Designing a minibinder against a Pseudomonas taiwanensis aminotransferase domain protein

The target is an aminotransferase class I/classII large domain-containing protein from Pseudomonas taiwanensis.

Target sequence: MIDGPLVTQGIAAEYLASGKLEVHLDKIRQAYGAKCRALSHGLKELVGDAISFHEPAGGMFIWAKLAGGYKAADLLKEAIPRKVIFVPGTGFHAENPDPSTLRLSFAAPSLDDISEGVRRLAKAINAVHATARTN

Starting minibinder: NELLEFFEKRIKRLKKMLKKAIEEFLENKNDPEKADKIYEKITSLAGMIQDLENAYFYIKDFLQQ

The two are predicted to dock like this:
Amino acid sequence: MIDGPLVTQGIAAEYLASGKLEVHLDKIRQAYGAKCRALSHGLKELVGDAISFHEPAGGMFIWAKLAGGYKAADLLKEAIPRKVIFVPGTGFHAENPDPSTLRLSFAAPSLDDISEGVRRLAKAINAVHATARTN
Amino acid sequence: NELLEFFEKRIKRLKKMLKKAIEEFLENKNDPEKADKIYEKITSLAGMIQDLENAYFYIKDFLQQ
Repeated sequence: MIDGPLVTQGIAAEYLASGKLEVHLDKIRQAYGAKCRALSHGLKELVGDAISFHEPAGGMFIWAKLAGGYKAADLLKEAIPRKVIFVPGTGFHAENPDPSTLRLSFAAPSLDDISEGVRRLAKAINAVHATARTN
Repeated sequence: NELLEFFEKRIKRLKKMLKKAIEEFLENKNDPEKADKIYEKITSLAGMIQDLENAYFYIKDFLQQ
């Protein structure tokens, strides 16, 4: 493995510049499995059929998709006032971007923060659904 | 350790900027043109923070083994 401060600094900078951190997703997911399971379980229990997701394909992220054709940009606008932030997926696709996709991070938050975040996300999804009904 | 401090400082600065952008968004949510600009700033900051946090925790885990 990489040793020394100078070599470590160079590799970290290269990781940032290259995006190669994504290549190690499965290994990192195993190391942070409790957080990944907490996010996955919370999505299943509190959001249910309104969202689907895949096992991480890159980074310490869950990639999710809103059911029913709802857009992640609209969800984020409801999530911001509820103090939940995620990244819509449209900026990450090289081709055929799907506006219903979003990237959820589990690297930094505590297990309690993940649980609370999912509760807030569920409320934001309900708000998006309510807005669509009035249109 | 110096590498971890680099990430910590950068993440902290971006989170401060994100907090300010969120406050600005909430203050301007009734102005669609301003809200859309602030929305783009929020999504950019969130993406950078998520990427840096992923790199930080990956490196921290390897350095502390």

Every structure here is computed, and every statement about binding is inferred from those predictions rather than measured.

The first round combines D36P and L52V in the binder's second helix, and the calculation disfavors the pair. Neither this variant nor the starting design settles into a reliable pose, so contacts cannot explain the result, although proline and valine are both poorer helix formers than the residues they replace. The starting design remains the template, the best design so far, on which each new substitution is made.

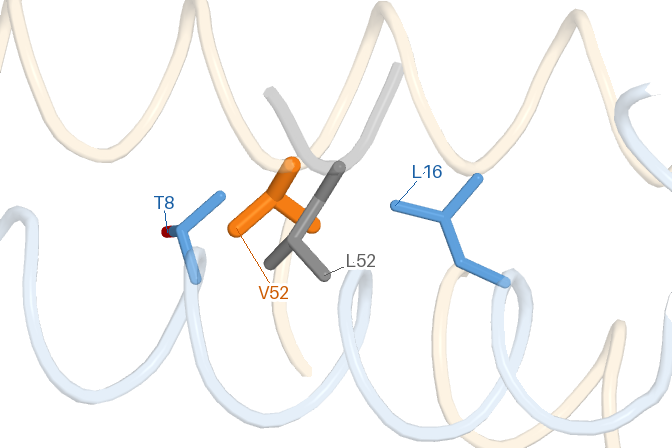
L52V near target Thr8 and Leu16, with the old side chain in gray, the new one in orange and the target's residues in blue. Dashes in these pictures mark polar contacts in a single prediction; the description keeps to bonds found in a majority of the models.

Round two tries D36E alone, which is predicted to weaken binding. Glutamate keeps the charge and adds one methylene, but the binder's placement is still too uncertain to suggest a reason.

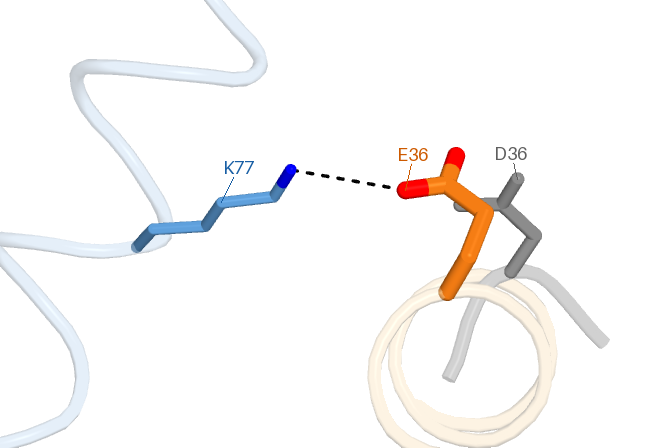
D36E shown with target Lys77.

In round three, Y39F and Y58F go into the second helix, and the modelled interaction gets much stronger. A well-defined pose now appears, with binder Phe39 lying against Ala73, Leu76, Lys77 and Ile80 of a target helix, and binder Phe58 against target Ile28. Losing the hydroxyls plausibly makes the rings easier to bury on these largely nonpolar surfaces, though their contributions cannot be separated. This design becomes the template.

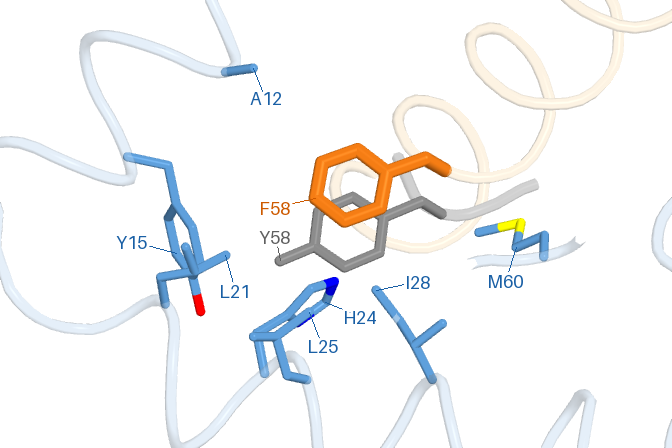
Y58F among target residues including Tyr15, His24, Ile28 and Met60.

Round four makes E53Y in the same helix and is disfavored by the calculation. The tyrosine rests on target Ala108 just as the glutamate does, while neighboring binder Asn54 loses touch with target Met60. The ring finds no new partner and may crowd this stretch of the interface, so Glu53 stays.

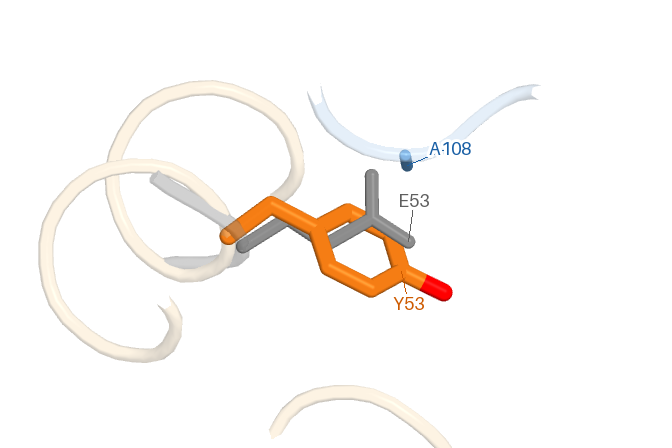
E53Y beside target Ala108.

Round five moves to the first helix with F7S and R10W, leaving predicted binding about the same. Binder position 7 goes from grazing target Thr8 to grazing Ile11, and position 10 trades target Pro5 for Asp3 and Val7. These contacts near the target's N-terminus seem to matter little, and neither substitution is kept.

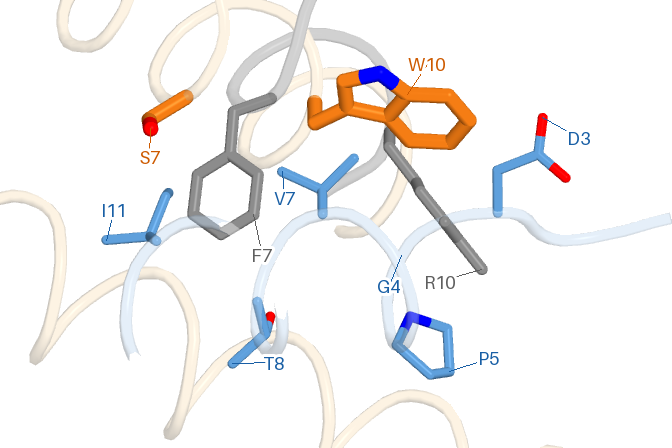
F7S and R10W with target Asp3, Gly4, Pro5, Val7, Thr8 and Ile11.

With I59L in round six, the modelled interaction is essentially unchanged. Neither isomer makes a consistent contact with the target from this second-helix position, and the template keeps its isoleucine.

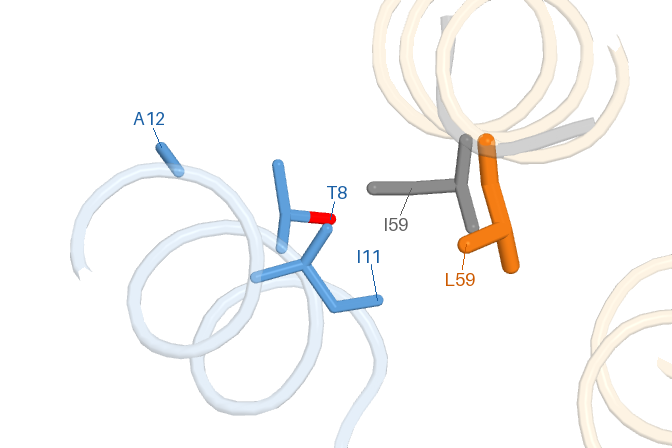
I59L near target Thr8, Ile11 and Ala12.

Round seven introduces T43I, one helical turn from binder Phe39, and is predicted to strengthen binding. Threonine touches only target Pro88, whereas isoleucine also reaches Leu76. Replacing a hydroxyl with a longer hydrocarbon branch probably extends the nonpolar patch around Phe39. Ile43 joins the template.

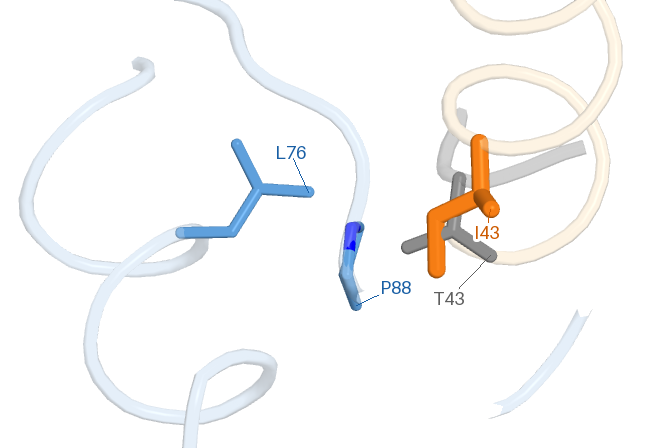
T43I with target Leu76 and Pro88.

In round eight, Q50T makes the modelled interaction weaker. From the middle of the second helix, glutamine lies across target Phe61, Val87 and Ser105 and hydrogen bonds to Arg103. Threonine keeps that bond and the Ser105 contact but appears too short to cover the other two residues. Elsewhere, binder Leu26 leaves target Ile80 and binder Gln65 meets target Lys27. Gln50 is retained.

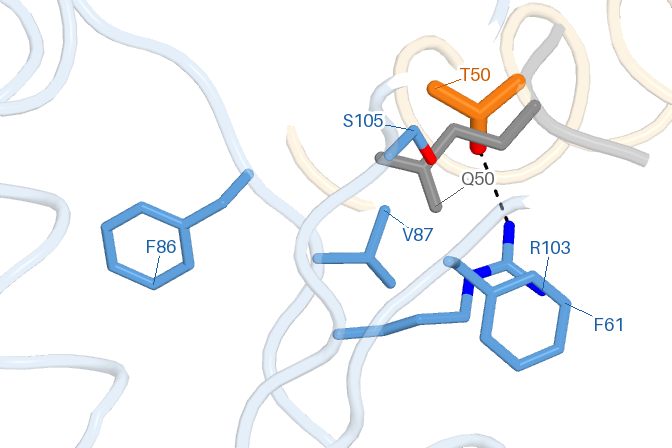
Q50T with target Phe61, Phe86, Val87, Arg103 and Ser105.

Round nine tests F58R, which the calculation favors. In the current template, the phenylalanine contacts target Tyr15, His24 and Ile28, with a backbone hydrogen bond to His24. Arginine keeps Ile28, gives up the others and reaches Met60. Its flexible stem may fit this space more comfortably than a ring, but no salt bridge appears and the contacts do not really account for the gain. Arg58 is carried forward.

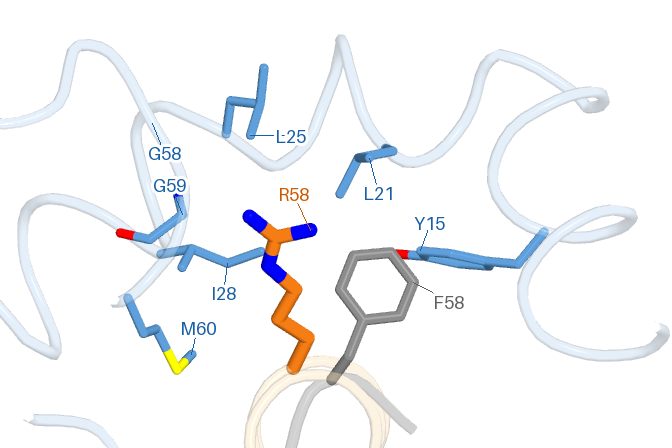
F58R among target residues including Tyr15, Ile28 and Met60.

F39R, in round ten, is predicted to weaken binding sharply. Arginine stays against target Ala73 and Lys77 and hydrogen bonds to the Ala73 backbone, but loses the ring's contacts with Leu76 and Ile80. It also brings a positive charge close to Lys77. Poorer nonpolar coverage and repulsion probably outweigh both the hydrogen bond and a new contact between binder Phe25 and that lysine. The template keeps Phe39.

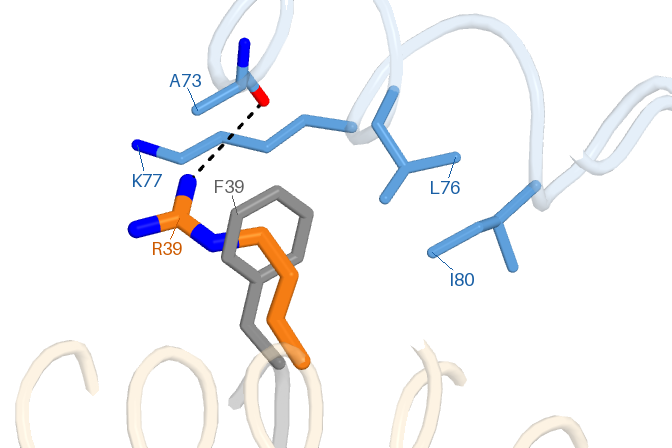
F39R with target Ala73, Leu76, Lys77 and Ile80.

Round eleven brings E53P, and the modelled interaction becomes far weaker. Proline only skims target Ala108, and the losses spread along the helix: binder Gln50, Asp54's predecessor Asn54 and Phe57 part from target Val87, Phe61 and Ala107, respectively. With no backbone NH to donate, proline likely distorts the helix that aligns these side chains. It is discarded.

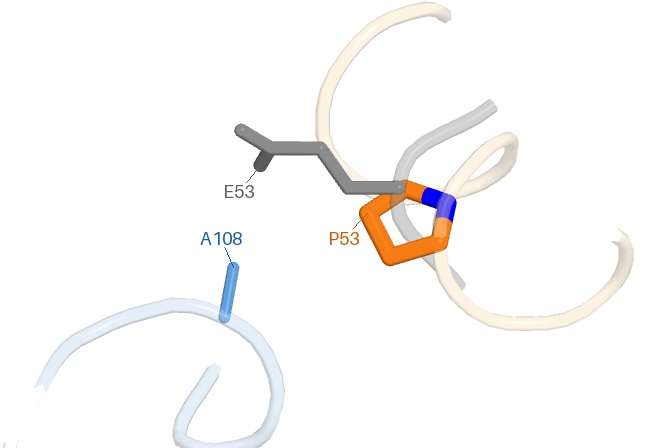
E53P beside target Ala108.

Round twelve pairs Q50L with D51M and is strongly disfavored. Leucine touches target Val87 and Arg103 but loses Phe61, Ser105 and the hydrogen bond. Methionine contacts target His93 in place of the aspartate's salt bridge to Arg103, and binder Asn54 also slips off target Phe61. Stripping both polar partners from Arg103 is a likely cause, though the cost cannot be divided between the substitutions. Neither is adopted.

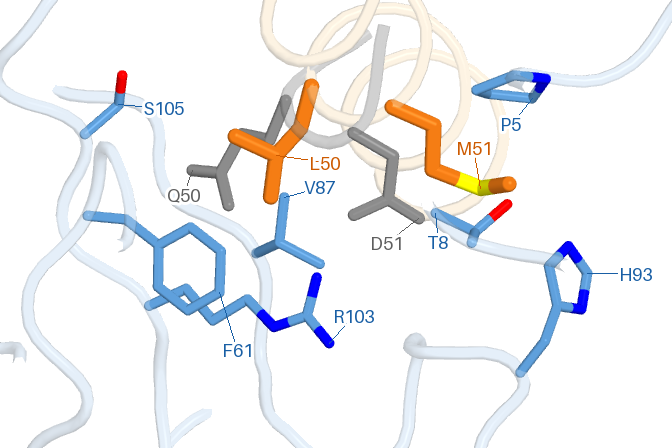
Q50L and D51M with target residues including Phe61, Val87, His93, Arg103 and Ser105.

In round thirteen, N54E makes no appreciable difference to predicted binding. Glutamate sits against target Met60 and Phe61 as asparagine does, and its charge finds no partner. The template is unchanged.

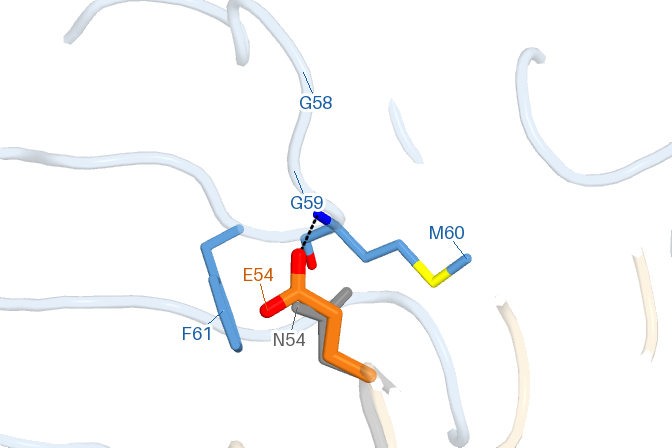
N54E with target Gly58, Gly59, Met60 and Phe61, the old binder superposed on the new pose.

Round fourteen places A46W in the second helix, and the calculation disfavors it heavily. The alanine sits just within reach of the target loop at Ile85, Phe86 and Val87, and with tryptophan there is no longer a trustworthy pose. The gap is probably too narrow for an indole, so Ala46 stays.

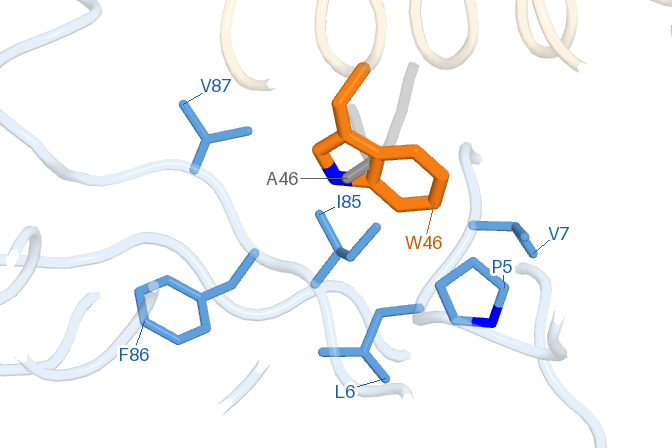
A46W with target residues including Ile85, Phe86 and Val87.

R10A and Q65D make up round fifteen, and the modelled interaction holds about level. Binder position 10 has no persistent target contact with either side chain. At the binder's C-terminus, aspartate preserves glutamine's hydrogen bond to target His24 and leans on that histidine instead of Lys27. Both sites look tolerant, and the pair is not carried forward.

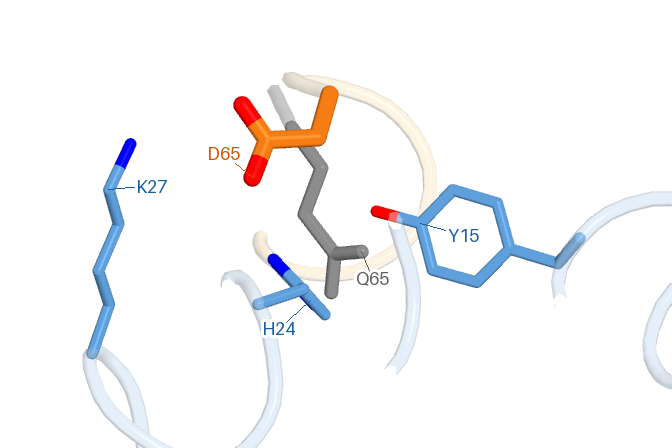
Q65D with target Tyr15, His24 and Lys27, the old binder superposed on the new pose.

Round sixteen combines F6H with F39R and is predicted to weaken binding greatly. In the first helix, histidine loses the phenylalanine's contact with target Gly4. Binder Arg39 again bonds to the backbone of target Ala73 and sits near the like charge of Lys77, this time touching Leu76 but still missing Ile80. Binder Asp36 gains a salt bridge to Lys77, and binder Phe25 and Ile42 pick up target Lys77 and Ile85, without rescuing the design. Since F39R alone is so costly, it could explain the whole loss. The template stands.

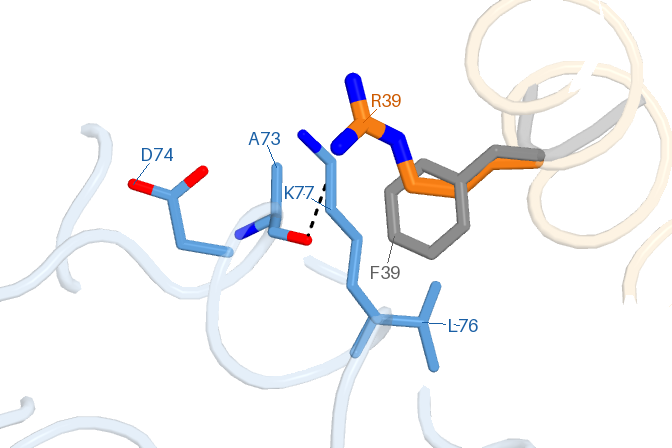
F39R with target Ala73, Asp74, Leu76 and Lys77, the old binder superposed on the new pose.

In round seventeen, N54D and D61I go into the second helix, and the modelled interaction gets stronger. Binder Asp54 stays against target Phe61 and replaces asparagine's packing against Met60 with a hydrogen bond to its backbone. Binder Ile61 gives up the aspartate's hydrogen bond to target Tyr32 for a nonpolar contact with Ile28, while binder Gln50 loses target Phe61. Glutamate at position 54 made no difference, so any benefit there probably depends on the shorter reach as well as the charge. Either substitution could be responsible, and both enter the template.

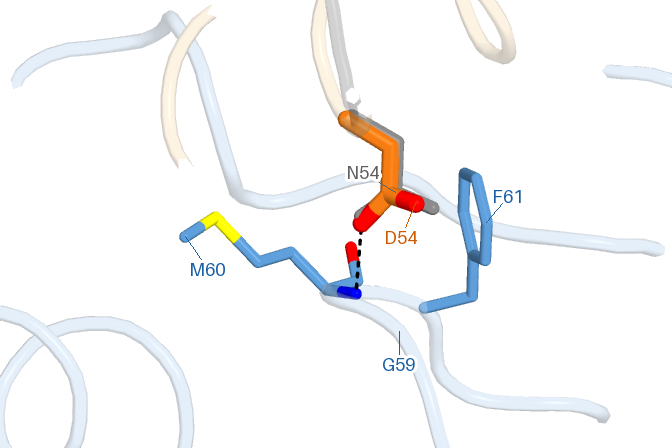
N54D with target Gly59, Met60 and Phe61, the old binder superposed on the new pose.

Round eighteen tries R58L with I61R, and the calculation strongly disfavors the combination. Binder position 58 is loosely engaged either way, with arginine brushing target Gly58, Gly59 and Met60, and leucine brushing Tyr15, Ile28 and Met60. Binder Arg61 loses the isoleucine's hold on Ile28 and only grazes target His24 and Ala31. The pose shifts, and binder Asp54 exchanges its hydrogen bond to the Met60 backbone for simple packing. These losses may explain the result, but neither substitution is tested alone.

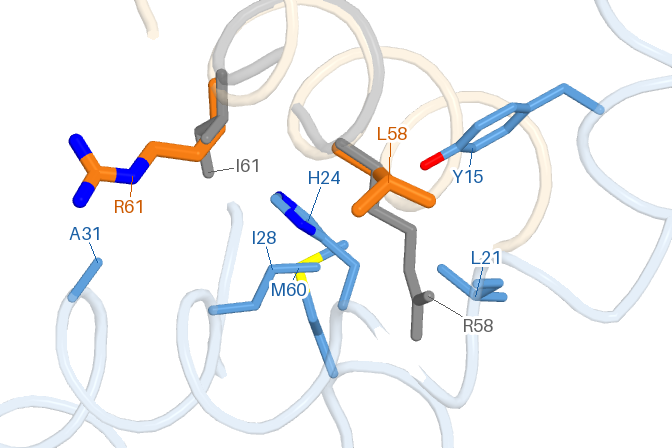
R58L and I61R with target Tyr15, Leu21, His24, Ile28, Ala31 and Met60, the old binder superposed on the new pose.

The best design is therefore the template from round seventeen, carrying Y39F, T43I, N54D, Y58R and D61I. It has a confidently modelled interface and is predicted to bind far more strongly than the starting design.

Final minibinder: NELLEFFEKRIKRLKKMLKKAIEEFLENKNDPEKADKIFEKIISLAGMIQDLEDAYFRIKIFLQQ

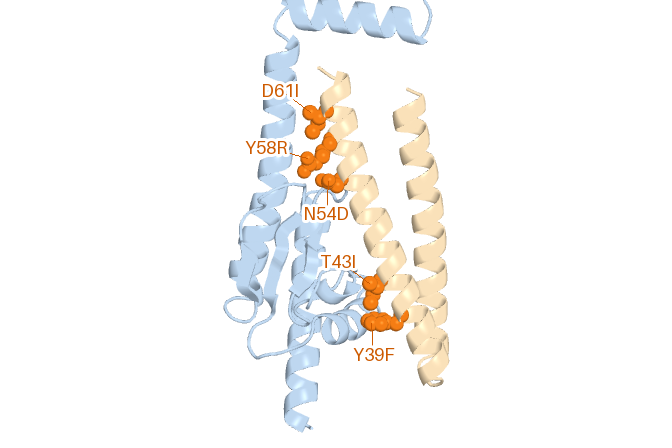
The final complex, with the target in pale blue, the binder in pale orange and side chains that differ from the start as orange spheres.

Against this target, the predictions favor nonpolar coverage of the surface around Leu76 and Ile80, with phenylalanine at binder position 39 and isoleucine at 43, supported by binder Ile22, Phe25, Leu26 and Ile42. In the middle, they favor polar partners for target Arg103, namely the long Gln50 and the acidic Asp51, with a small residue at 46. Farther along, the preferred binder sets Glu53 against target Ala108, Asp54 at the backbone of target Met60, and Phe57 over target Met60, Ala107 and Ala108. It also puts Ile61 on target Ile28, though positions 54 and 61 are supported only as a pair. Arginine is favored over phenylalanine at 58, for reasons that remain unclear.

The calculations argue against a positive charge at binder position 39 beside target Lys77, a bulky ring at 46, tyrosine or especially proline at 53, and a short side chain at 50. They also disfavor making 50 and 51 both nonpolar, or combining leucine at 58 with arginine at 61. The substitutions tried at binder positions 7, 10, 59 and 65 leave predicted binding much as it is.